The target is the defective in cullin neddylation protein from Helotiales, possibly a single domain of it: MPPNGQQRSMLNEFMQITGVSERNALKILKSAGWKLETACDSFFQGNGTPAQAKEKESLTRLFESYRTSNDDADMVGVDGTMKYFGDDLGINLEGVEFLIPCEIIQVPSIGEMTKDGFVEGWKNLGLDTLPKQKEYISKAKDSLSTDVDLFKRVYKHTFVCAREKGQKALSLELASVYWELLFNSPGRTWKTGSTDWIKLWLEFLGQNWKKSVNKDLWNQTYQFHAKTVEDESLSFWTEDSAWPSVIDEFVAWVKKNRGDSEEVGETMETD
The binder is a nanobody, numbered sequentially along the chain shown, and its starting sequence is: EVQLVESGGGLVQAGGSLRLSCVASGINIKTNLMAWYRQPPGNERDWVATIYFFLTRYADSVKGRFTVSRDNAKNTLYLQMNSLEPEDTATYYCWDEANDIWGQGTLVTVSS

Computed backbone of the complex, before any changes:
Amino acid sequence: MPPNGQQRSMLNEFMQITGVSERNALKILKSAGWKLETACDSFFQGNGTPAQAKEKESLTRLFESYRTSNDDADMVGVDGTMKYFGDDLGINLEGVEFLIPCEIIQVPSIGEMTKDGFVEGWKNLGLDTLPKQKEYISKAKDSLSTDVDLFKRVYKHTFVCAREKGQKALSLELASVYWELLFNSPGRTWKTGSTDWIKLWLEFLGQNWKKSVNKDLWNQTYQFHAKTVEDESLSFWTEDSAWPSVIDEFVAWVKKNRGDSEEVGETMETD
Amino acid sequence: EVQLVESGGGLVQAGGSLRLSCVASGINIKTNLMAWYRQPPGNERDWVATIYFFLTRYADSVKGRFTVSRDNAKNTLYLQMNSLEPEDTATYYCWDEANDIWGQGTLVTVSS
């Protein structure tokens, strides 16, 4: 019997949650008695289909092929990681696109990958071979500048993997490297109308900031970027806004530069 | 102990070229953010260029004229400086971000 309307709706929701094919989703939902939470629990605990077990085995073998004698247990270090990304996936290591697989496999630090991250990351996409992975990354690269959800995931994970191990923040210098990479072509160009925001942001920071970049500032910079795309005039900003102080200072600096003849630099001018 | 030693500075005429070297010991520059800064006479230290893995950034004043690179086998950072101008006259320093360590500097003088 084909699934009824409620079963079809649950099937679509389960597929959105898990990313599995319709065929596999039907198998999992049927064995879970058409209970969504039971199916999700079973799936995320790793009790998937025989095909998923074979994908896990294939990905484990692929991961192990990049290990060297100097690597820590269940890790691939810099040499194997760069061979995988550069040589085998064919990614331009000088471009933003290397951050795409970093997010997929949840790289913990640039130049490293973990067995769990590698296996689970690719398994969640059903991409258990190099040709499949390479094709997916090529398509994701072409979409990075326009797919808001993809860019946001890549942006957020960049903070995680760019930090030194054990650190809660990025140095300003590392943050600047990655902001320049993410917010220019072929990343998501942060330029509106007459304003080259990424150039102004990095210029402002280089002149006026010395502190490290914590997770809140990293995330709020993305939110600020989104607001400037909607409203280049900065009318969304007020002195009562809950932005980090560096963003408030940046807004004041931008407004001063726009109105230099008036010699005002305040973010909200009084009446 | 971590140490950075710059060399390759000197006197050069405008339009000329120099290549600076920064030899690192006690650290692995392959995975560190490394940068060049310069301090013109009587002025503050200015950022010049940054390298991290294969990613580079340059100050606007040097874009297209300067190239930062590294040789991991020699654990050495380079700055190739072309089309030099008198405004490039400065003491040049390399910097390792992870350890916050500076070299002693190498003087570049560009005559008009």
């Amino acid at each position: 019997m084909p699934p009824n309307g409620q079963q079809r709706s649950m099937l679509n929701e389960f597929m959105q949650i898990t990313g599995v094919s319709e065929r596999n989703a039907l198998k999992i939902l049927k064995s879970a008695g058409w209970k969504l939470e039971t199916a999700c629990d079973s799936f995320f605990q790793g009790n998937g289909t025989p095909a998923q077990a074979k994908e896990k085995e294939s990905l484990t073998r692929l991961f192990e092929s990049y290990r060297t004698s100097n690597d820590d247990a269940d890790m691939v270090g810099v040499d194997g990681t760069m061979k995988y990304f550069g040589d085998d996936l064919g990614i331009n290591l000088e471009g933003v696109e290397f951050l795409i697989p970093c997010e997929i496999i949840q790289v913990p630090s640039i130049g490293e990958m973990t067995k769990d991250g590698f296996v689970e990351g690719w398994k969640n996409l059903g991409l258990d071979t190099l040709p499949k992975q390479k094709e997916y990354i090529s398509k994701a690269k072409d979409s990075l500048s326009t797919d808001v959800d993809l860019f946001k995931r890549v942006y957020k994970h960049t903070f995680v993997c760019a930090r030194e191990k054990g650190q809660k923040a990025l140095s300003l210098e590392l943050a600047s490297v990655y902001w320049e990479l993410l917010f220019n072509s072929p990343g998501r160009t942060w330029k509106t109308g007459s304003t080259d925001w990424i150039k102004l942001w990095l210029e402002f920071l280089g002149q006026n900031w010395k502190k490290s970049v914590n997770k809140d500032l990293w995330n709020q910079t993305y939110q600020f970027h989104a607001k400037t795309v909607e409203d280049e005039s900065l009318s969304f900003w007020t002195e009562d806004s809950a932005w980090p102080s560096v963003i408030d200072e940046f807004v004041a600096w931008v407004k001063k530069n726009r109105g230099d003849s008036e010699e005002v630099g305040e973010t909200m001018e009084t009446d | 102990e971590v140490q950075l030693v710059e060399s390759g500075g000197g006197l050069v005429q405008a339009g000329g070229s120099l290549r600076l070297s920064c030899v690192a010991s006690g650290i692995n520059i392959k995975t560190n953010l490394m940068a060049w800064y310069r301090q013109p006479p009587g002025n503050e230290r200015d950022w010049v260029a940054t390298i991290y893995f294969f990613l580079t950034r340059y100050a606007d004043s040097v874009k297209g004229r300067f190239t930062v690179s590294r040789d991991n086998a020699k654990n050495t950072l380079y700055l190739q400086m072309n089309s030099l101008e008198p405004e490039d006259t400065a003491t040049y320093y390399c910097w390792d971000e992870a350890n916050d360590i500076w070299g002693q500097g190498t003087l570049v003088t560009v005559s008009s």

The binder sits on a mostly helical surface of the target. The apolar part of this surface is formed by V78, M82, F98, L174, V177, Y178 and L181 on helices, with L93 and I110 on loops. Acidic residues surround it: D79, E94, E164, E173 and E180. In the starting model, CDR1 places K30 and T31 against V78, with K30 also forming a salt bridge with D79, while L33 reaches E173 and L174. CDR2 supplies most of the contact: Y52 on L174 and Y178, F53 on M82 and I110, F54 on L93 and E94, L55 in the middle of the apolar patch, and R57 beside E180. In CDR3, W95 packs against E173, and E97 hydrogen-bonds to S171 although the acidic E164 and E173 are close by.

Every structure here is a model, and every statement about better or worse binding is computed from such models, not measured. Whether any of these nanobodies really binds is unknown. Each mutant is compared with the parent sequence, meaning the best design up to that point.

The first mutation is R57Y, in CDR2. Predicted binding is greatly reduced. In the parent sequence, R57 packs against S176, V177 and E180 and forms a salt bridge with E180. With Y57 the model no longer settles on a reliable placement, so no new contacts can be read. Tyrosine has a large ring but no positive charge to offer E180, which probably contributes to the loss.

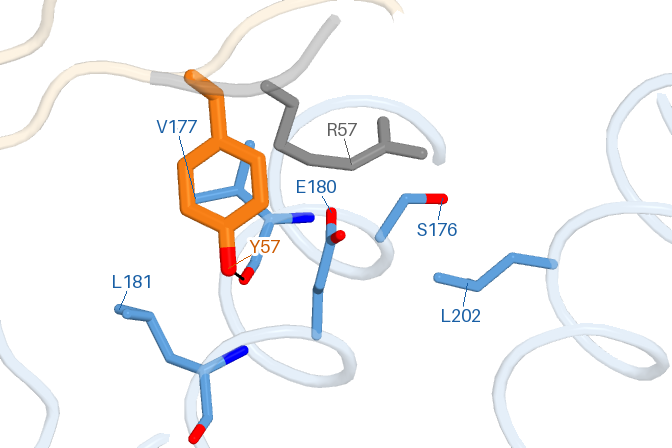
R57Y, with target residues S176, V177, E180, L181 and L202 in blue, the old side chain in gray and the new one in orange. The close-ups each come from a single predicted structure, whose polar contacts are dashed; a bond that most other predictions lack is treated as absent in the text.

L33Q changes a CDR1 residue, and predicted binding is again much reduced. L33 packs against L174 and the neighboring E173. The Q33 model gives no dependable pose, so its contacts stay unknown. Glutamine is similar in size to leucine but polar, and a likely reason for the drop is that it is a poor partner for the apolar L174.

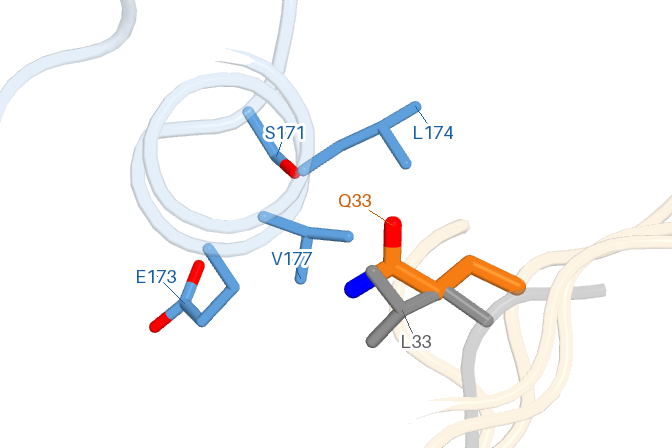
L33Q beside target residues S171, E173, L174 and V177.

In the F53Y mutant, predicted binding is reduced, though not drastically. F53 lies in CDR2 against the target's M82 and I110. Y53 keeps both contacts and adds a hydrogen bond to the backbone of I110. On contacts alone this looks like a gain, so they don't explain the result. One possibility is that the added hydroxyl costs more in this apolar spot than its hydrogen bond returns.

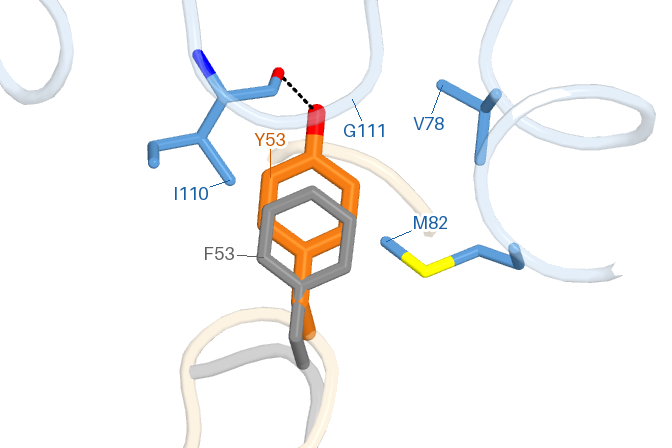
F53Y, with target residues V78, M82, I110 and G111.

K30R, in CDR1, gives improved predicted binding and becomes the new parent sequence. Both side chains pack against V78 and form a salt bridge with D79, so the listed contacts are identical before and after. The mutation keeps the positive charge facing the acidic D79. Arginine's larger side chain may simply fill this edge of the site better, but the contacts don't show it.

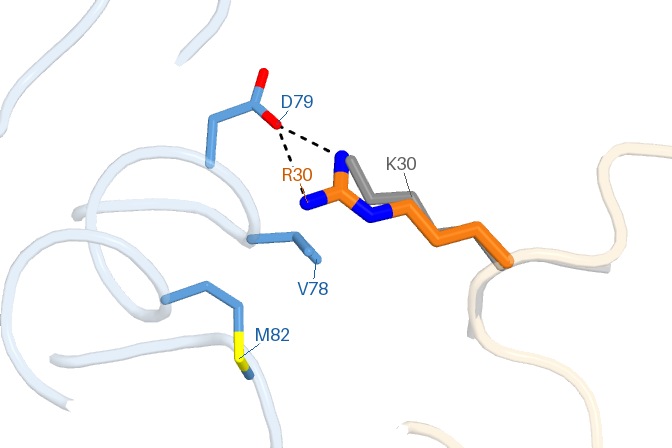
K30R, with target residues V78, D79 and M82.

With N32D, also in CDR1, predicted binding is essentially unchanged, and the parent sequence stays as it is. Neither N32 nor D32 has a steady contact with the target. The one recorded difference is elsewhere: the binder's F53 no longer packs against M82. A residue that doesn't touch the target has little direct leverage, which fits the flat result even though the mutation adds a negative charge.

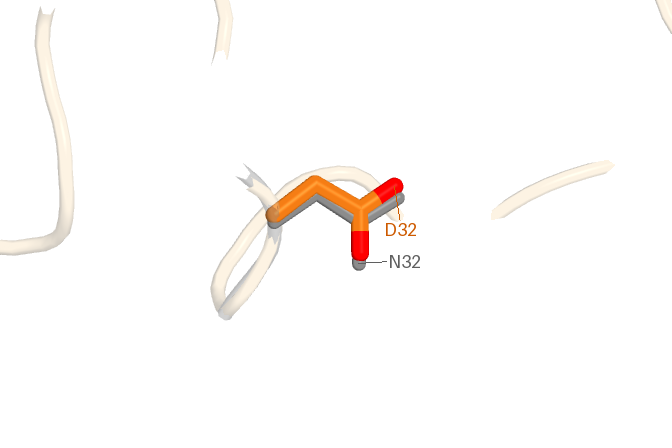
N32D, at a position with no target residue close enough to be drawn.

L55N goes into the center of CDR2, and predicted binding falls sharply. L55 packs against E94, F98, V177, Y178 and L181. N55 still touches V177 and L181 and gains a hydrogen bond to the backbone of E94, but its packing against E94, F98 and Y178 is gone. The binder's T31 also picks up V78, without rescuing the mutant. Asparagine is smaller and polar, so the lost apolar contact probably outweighs the new hydrogen bond.

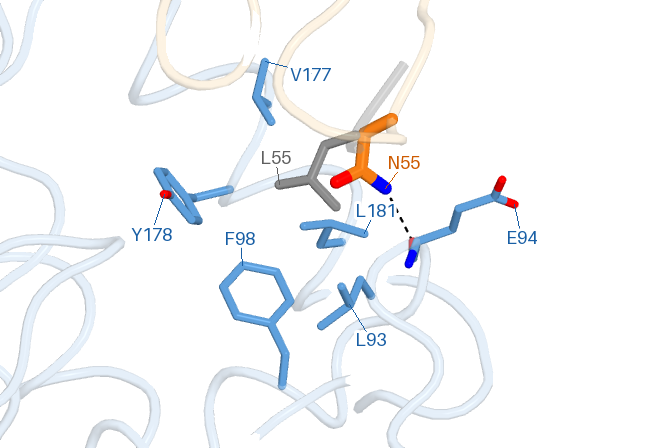
L55N among target residues L93, E94, F98, V177, Y178 and L181.

The T56L mutant has reduced predicted binding. T56, in CDR2, makes only marginal contact with the target's E180, and L56 makes no steady contact at all. Elsewhere, the binder's E97 gains packing against S171. These small changes don't account for the loss. What can be said is that the mutation adds an apolar side chain that finds no apolar partner on the target.

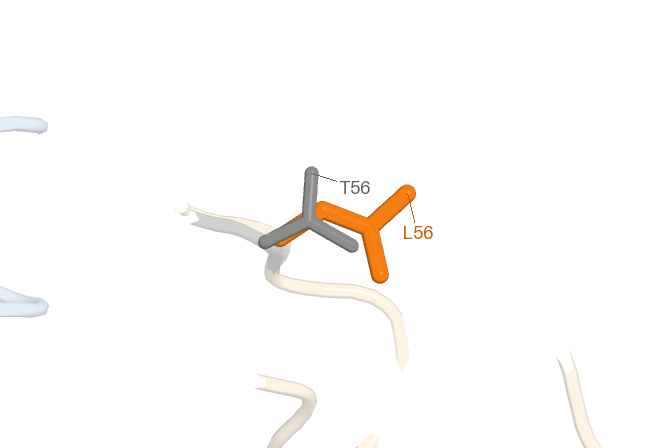
T56L, with no target residue close enough to be drawn.

L55P returns to the center of CDR2, and predicted binding is again far lower than for the parent sequence. The same broad leucine packing, against E94, F98, V177, Y178 and L181, is at stake. This time the model offers no trustworthy pose, so the fate of each contact can't be followed. Proline is apolar but smaller than leucine, which suggests that apolar character without leucine's reach isn't enough here.

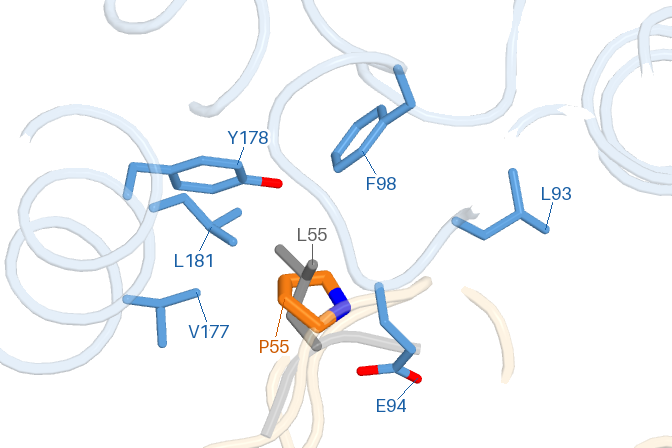
L55P, with target residues L93, E94, F98, V177, Y178 and L181.

R30F replaces the arginine now in CDR1, and predicted binding is improved. F30 joins the parent sequence. R30 packs against V78 and pairs with D79; F30 keeps the V78 contact and gives up the salt bridge. An aromatic, apolar side chain suits the apolar V78, and that match seems to be worth more than the charge pairing at this edge of the site.

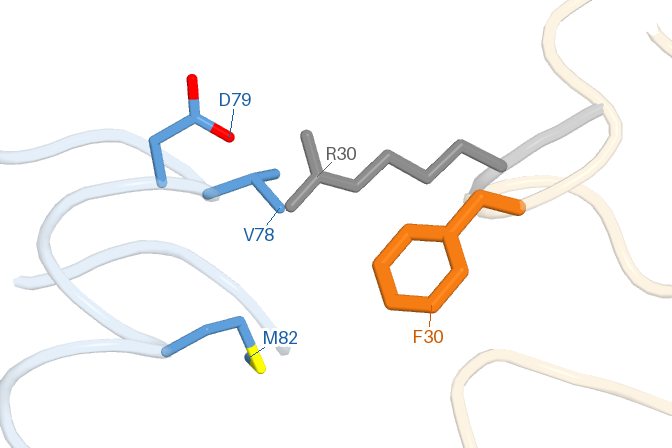
R30F, with target residues V78, D79 and M82.

R57K tests the CDR2 arginine again, this time keeping its positive charge. Predicted binding is strongly reduced. K57 retains the salt bridge with E180 but loses the packing against S176, V177 and E180. Other contacts shift too: L55 comes away from F98 and V177, and the binder's D60 loses its salt bridge with K199, while Y52 gains a hydrogen bond to Y178. Together with R57Y, this suggests that the position needs arginine's charge and its packing at once.

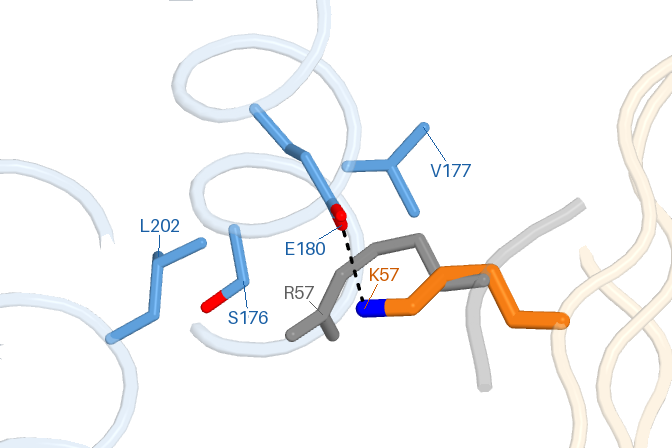
R57K, with target residues S176, V177, E180 and L202.

Y52D, in CDR2, also brings a large drop in predicted binding. Y52 packs against L174 and Y178. D52 forms a hydrogen bond to Y178 but packs against neither residue, and the binder's F54 loses a contact with M82. Aspartate is small, charged and without a ring, so it can't replace the aromatic surface that tyrosine lays on L174 and Y178; this is the likely source of the loss.

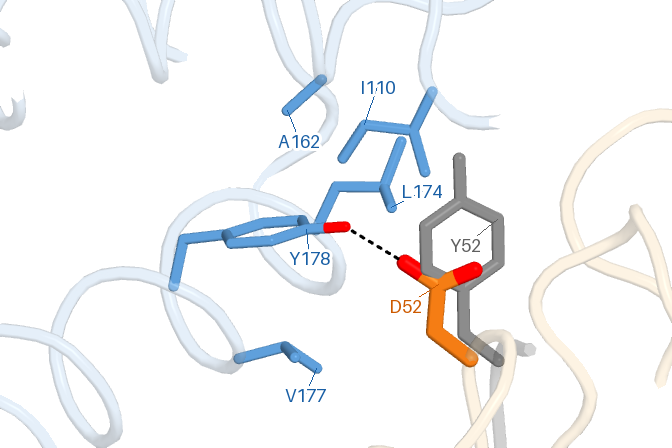
Y52D, with target residues I110, A162, L174, V177 and Y178.

F53Y is tried again, now with F30 in the parent sequence, and predicted binding is about the same. The parent's F53 packs against V78 and I110; Y53 packs against M82 and I110 and again hydrogen-bonds to the backbone of I110. The earlier penalty isn't repeated, perhaps because the residue at position 30 differs, but the contacts don't settle why. The parent sequence keeps F53.

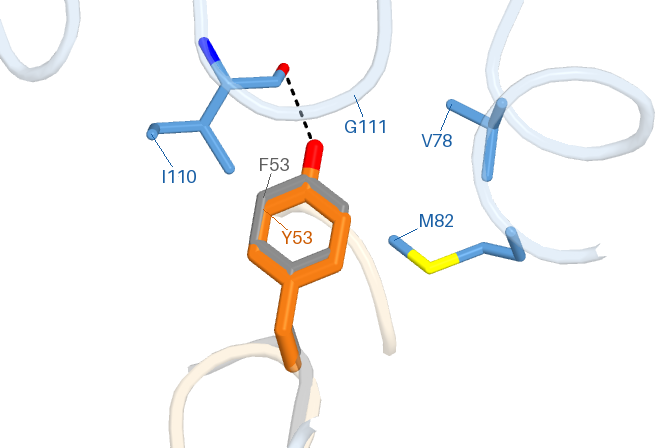
F53Y in the F30 background, with target residues V78, M82, I110 and G111.

In the Y52H mutant, predicted binding is improved, and H52 enters the parent sequence. H52 keeps the packing against L174 and Y178 and adds a hydrogen bond to Y178. T31 gains contact with V78, while F54 loses M82 and D60 loses its salt bridge with K199. Histidine is smaller than tyrosine but still aromatic and polar, so it can plausibly combine ring packing with the hydrogen bond, whereas D52 has only the latter.

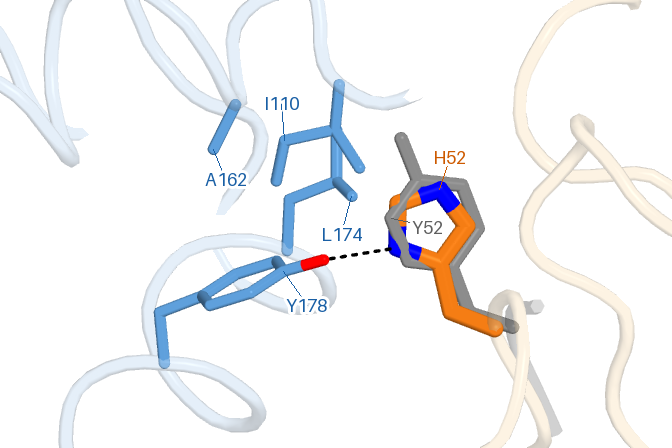
Y52H, with target residues I110, A162, L174 and Y178.

E97Y, in CDR3, leaves predicted binding much reduced. E97 hydrogen-bonds to S171 and packs against S171 and L174, despite sitting near the like-charged E164. Y97 removes that charge clash and packs against E164 and S171, but the hydrogen bond and the L174 contact disappear. Losing these contacts appears to cost more than relieving the repulsion gains.

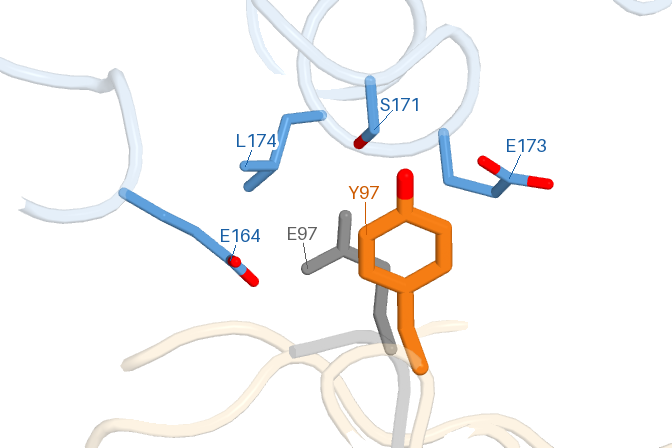
E97Y, with target residues E164, S171, E173 and L174.

A98R sits next door in CDR3, and predicted binding is roughly unchanged, so A98 stays. A98 only grazes the target's E164, while R98 packs against it and forms a salt bridge. Opposite charges make this pairing sensible, yet it brings no visible benefit. The contacts don't say what offsets it.

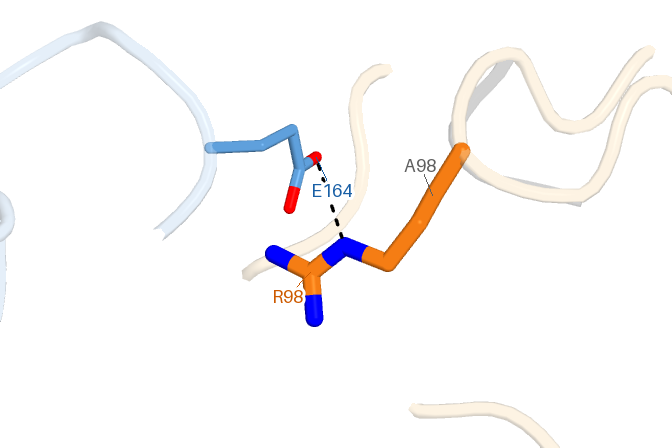
A98R, with target residue E164.

The best design overall is therefore the parent sequence carrying F30 and H52, and its predicted binding is far better than that of the starting sequence: EVQLVESGGGLVQAGGSLRLSCVASGINIFTNLMAWYRQPPGNERDWVATIHFFLTRYADSVKGRFTVSRDNAKNTLYLQMNSLEPEDTATYYCWDEANDIWGQGTLVTVSS

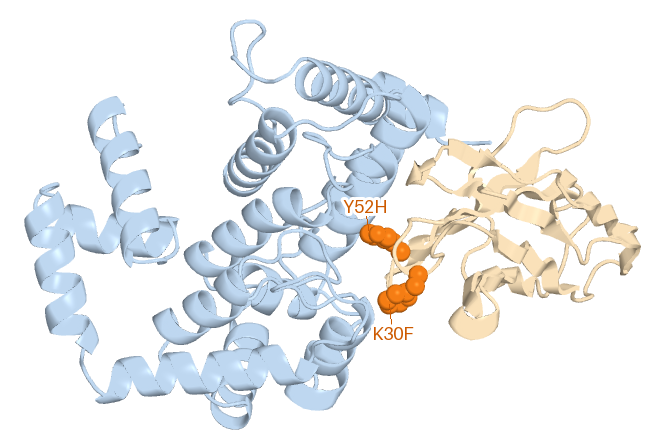
The whole final complex, with the target in pale blue, the nanobody in pale orange, and the side chains that differ from the start as orange spheres.

For this target, the predictions favor a binder that covers the apolar helical patch with well-matched side chains and adds polar contacts only where the packing survives. L55 is central: a full-sized apolar side chain is favored over smaller N or P. L33 likewise favors leucine over polar Q against L174. Position 52 wants an aromatic ring on L174 and Y178, preferably histidine, which also hydrogen-bonds to Y178; aspartate is best avoided.

R57 is the clearest case for charge, because it both packs and pairs with E180, and neither Y nor K is predicted to replace it. At position 30, arginine is predicted to beat lysine and phenylalanine to beat arginine, so the salt bridge with D79 is dispensable when an aromatic packs against V78. F53 is the safer choice near M82 and I110, since tyrosine is worse in one background and neutral in another.

In CDR3, E97 is worth keeping for S171 and L174 even with E164 nearby, and a new salt bridge to E164 from position 98 adds nothing clear. Away from the contacts, N32D is neutral, while leucine at position 56 is unfavorable for reasons the model doesn't reveal. F54 and W95 also touch the target, but no mutation tests them, so their importance remains open.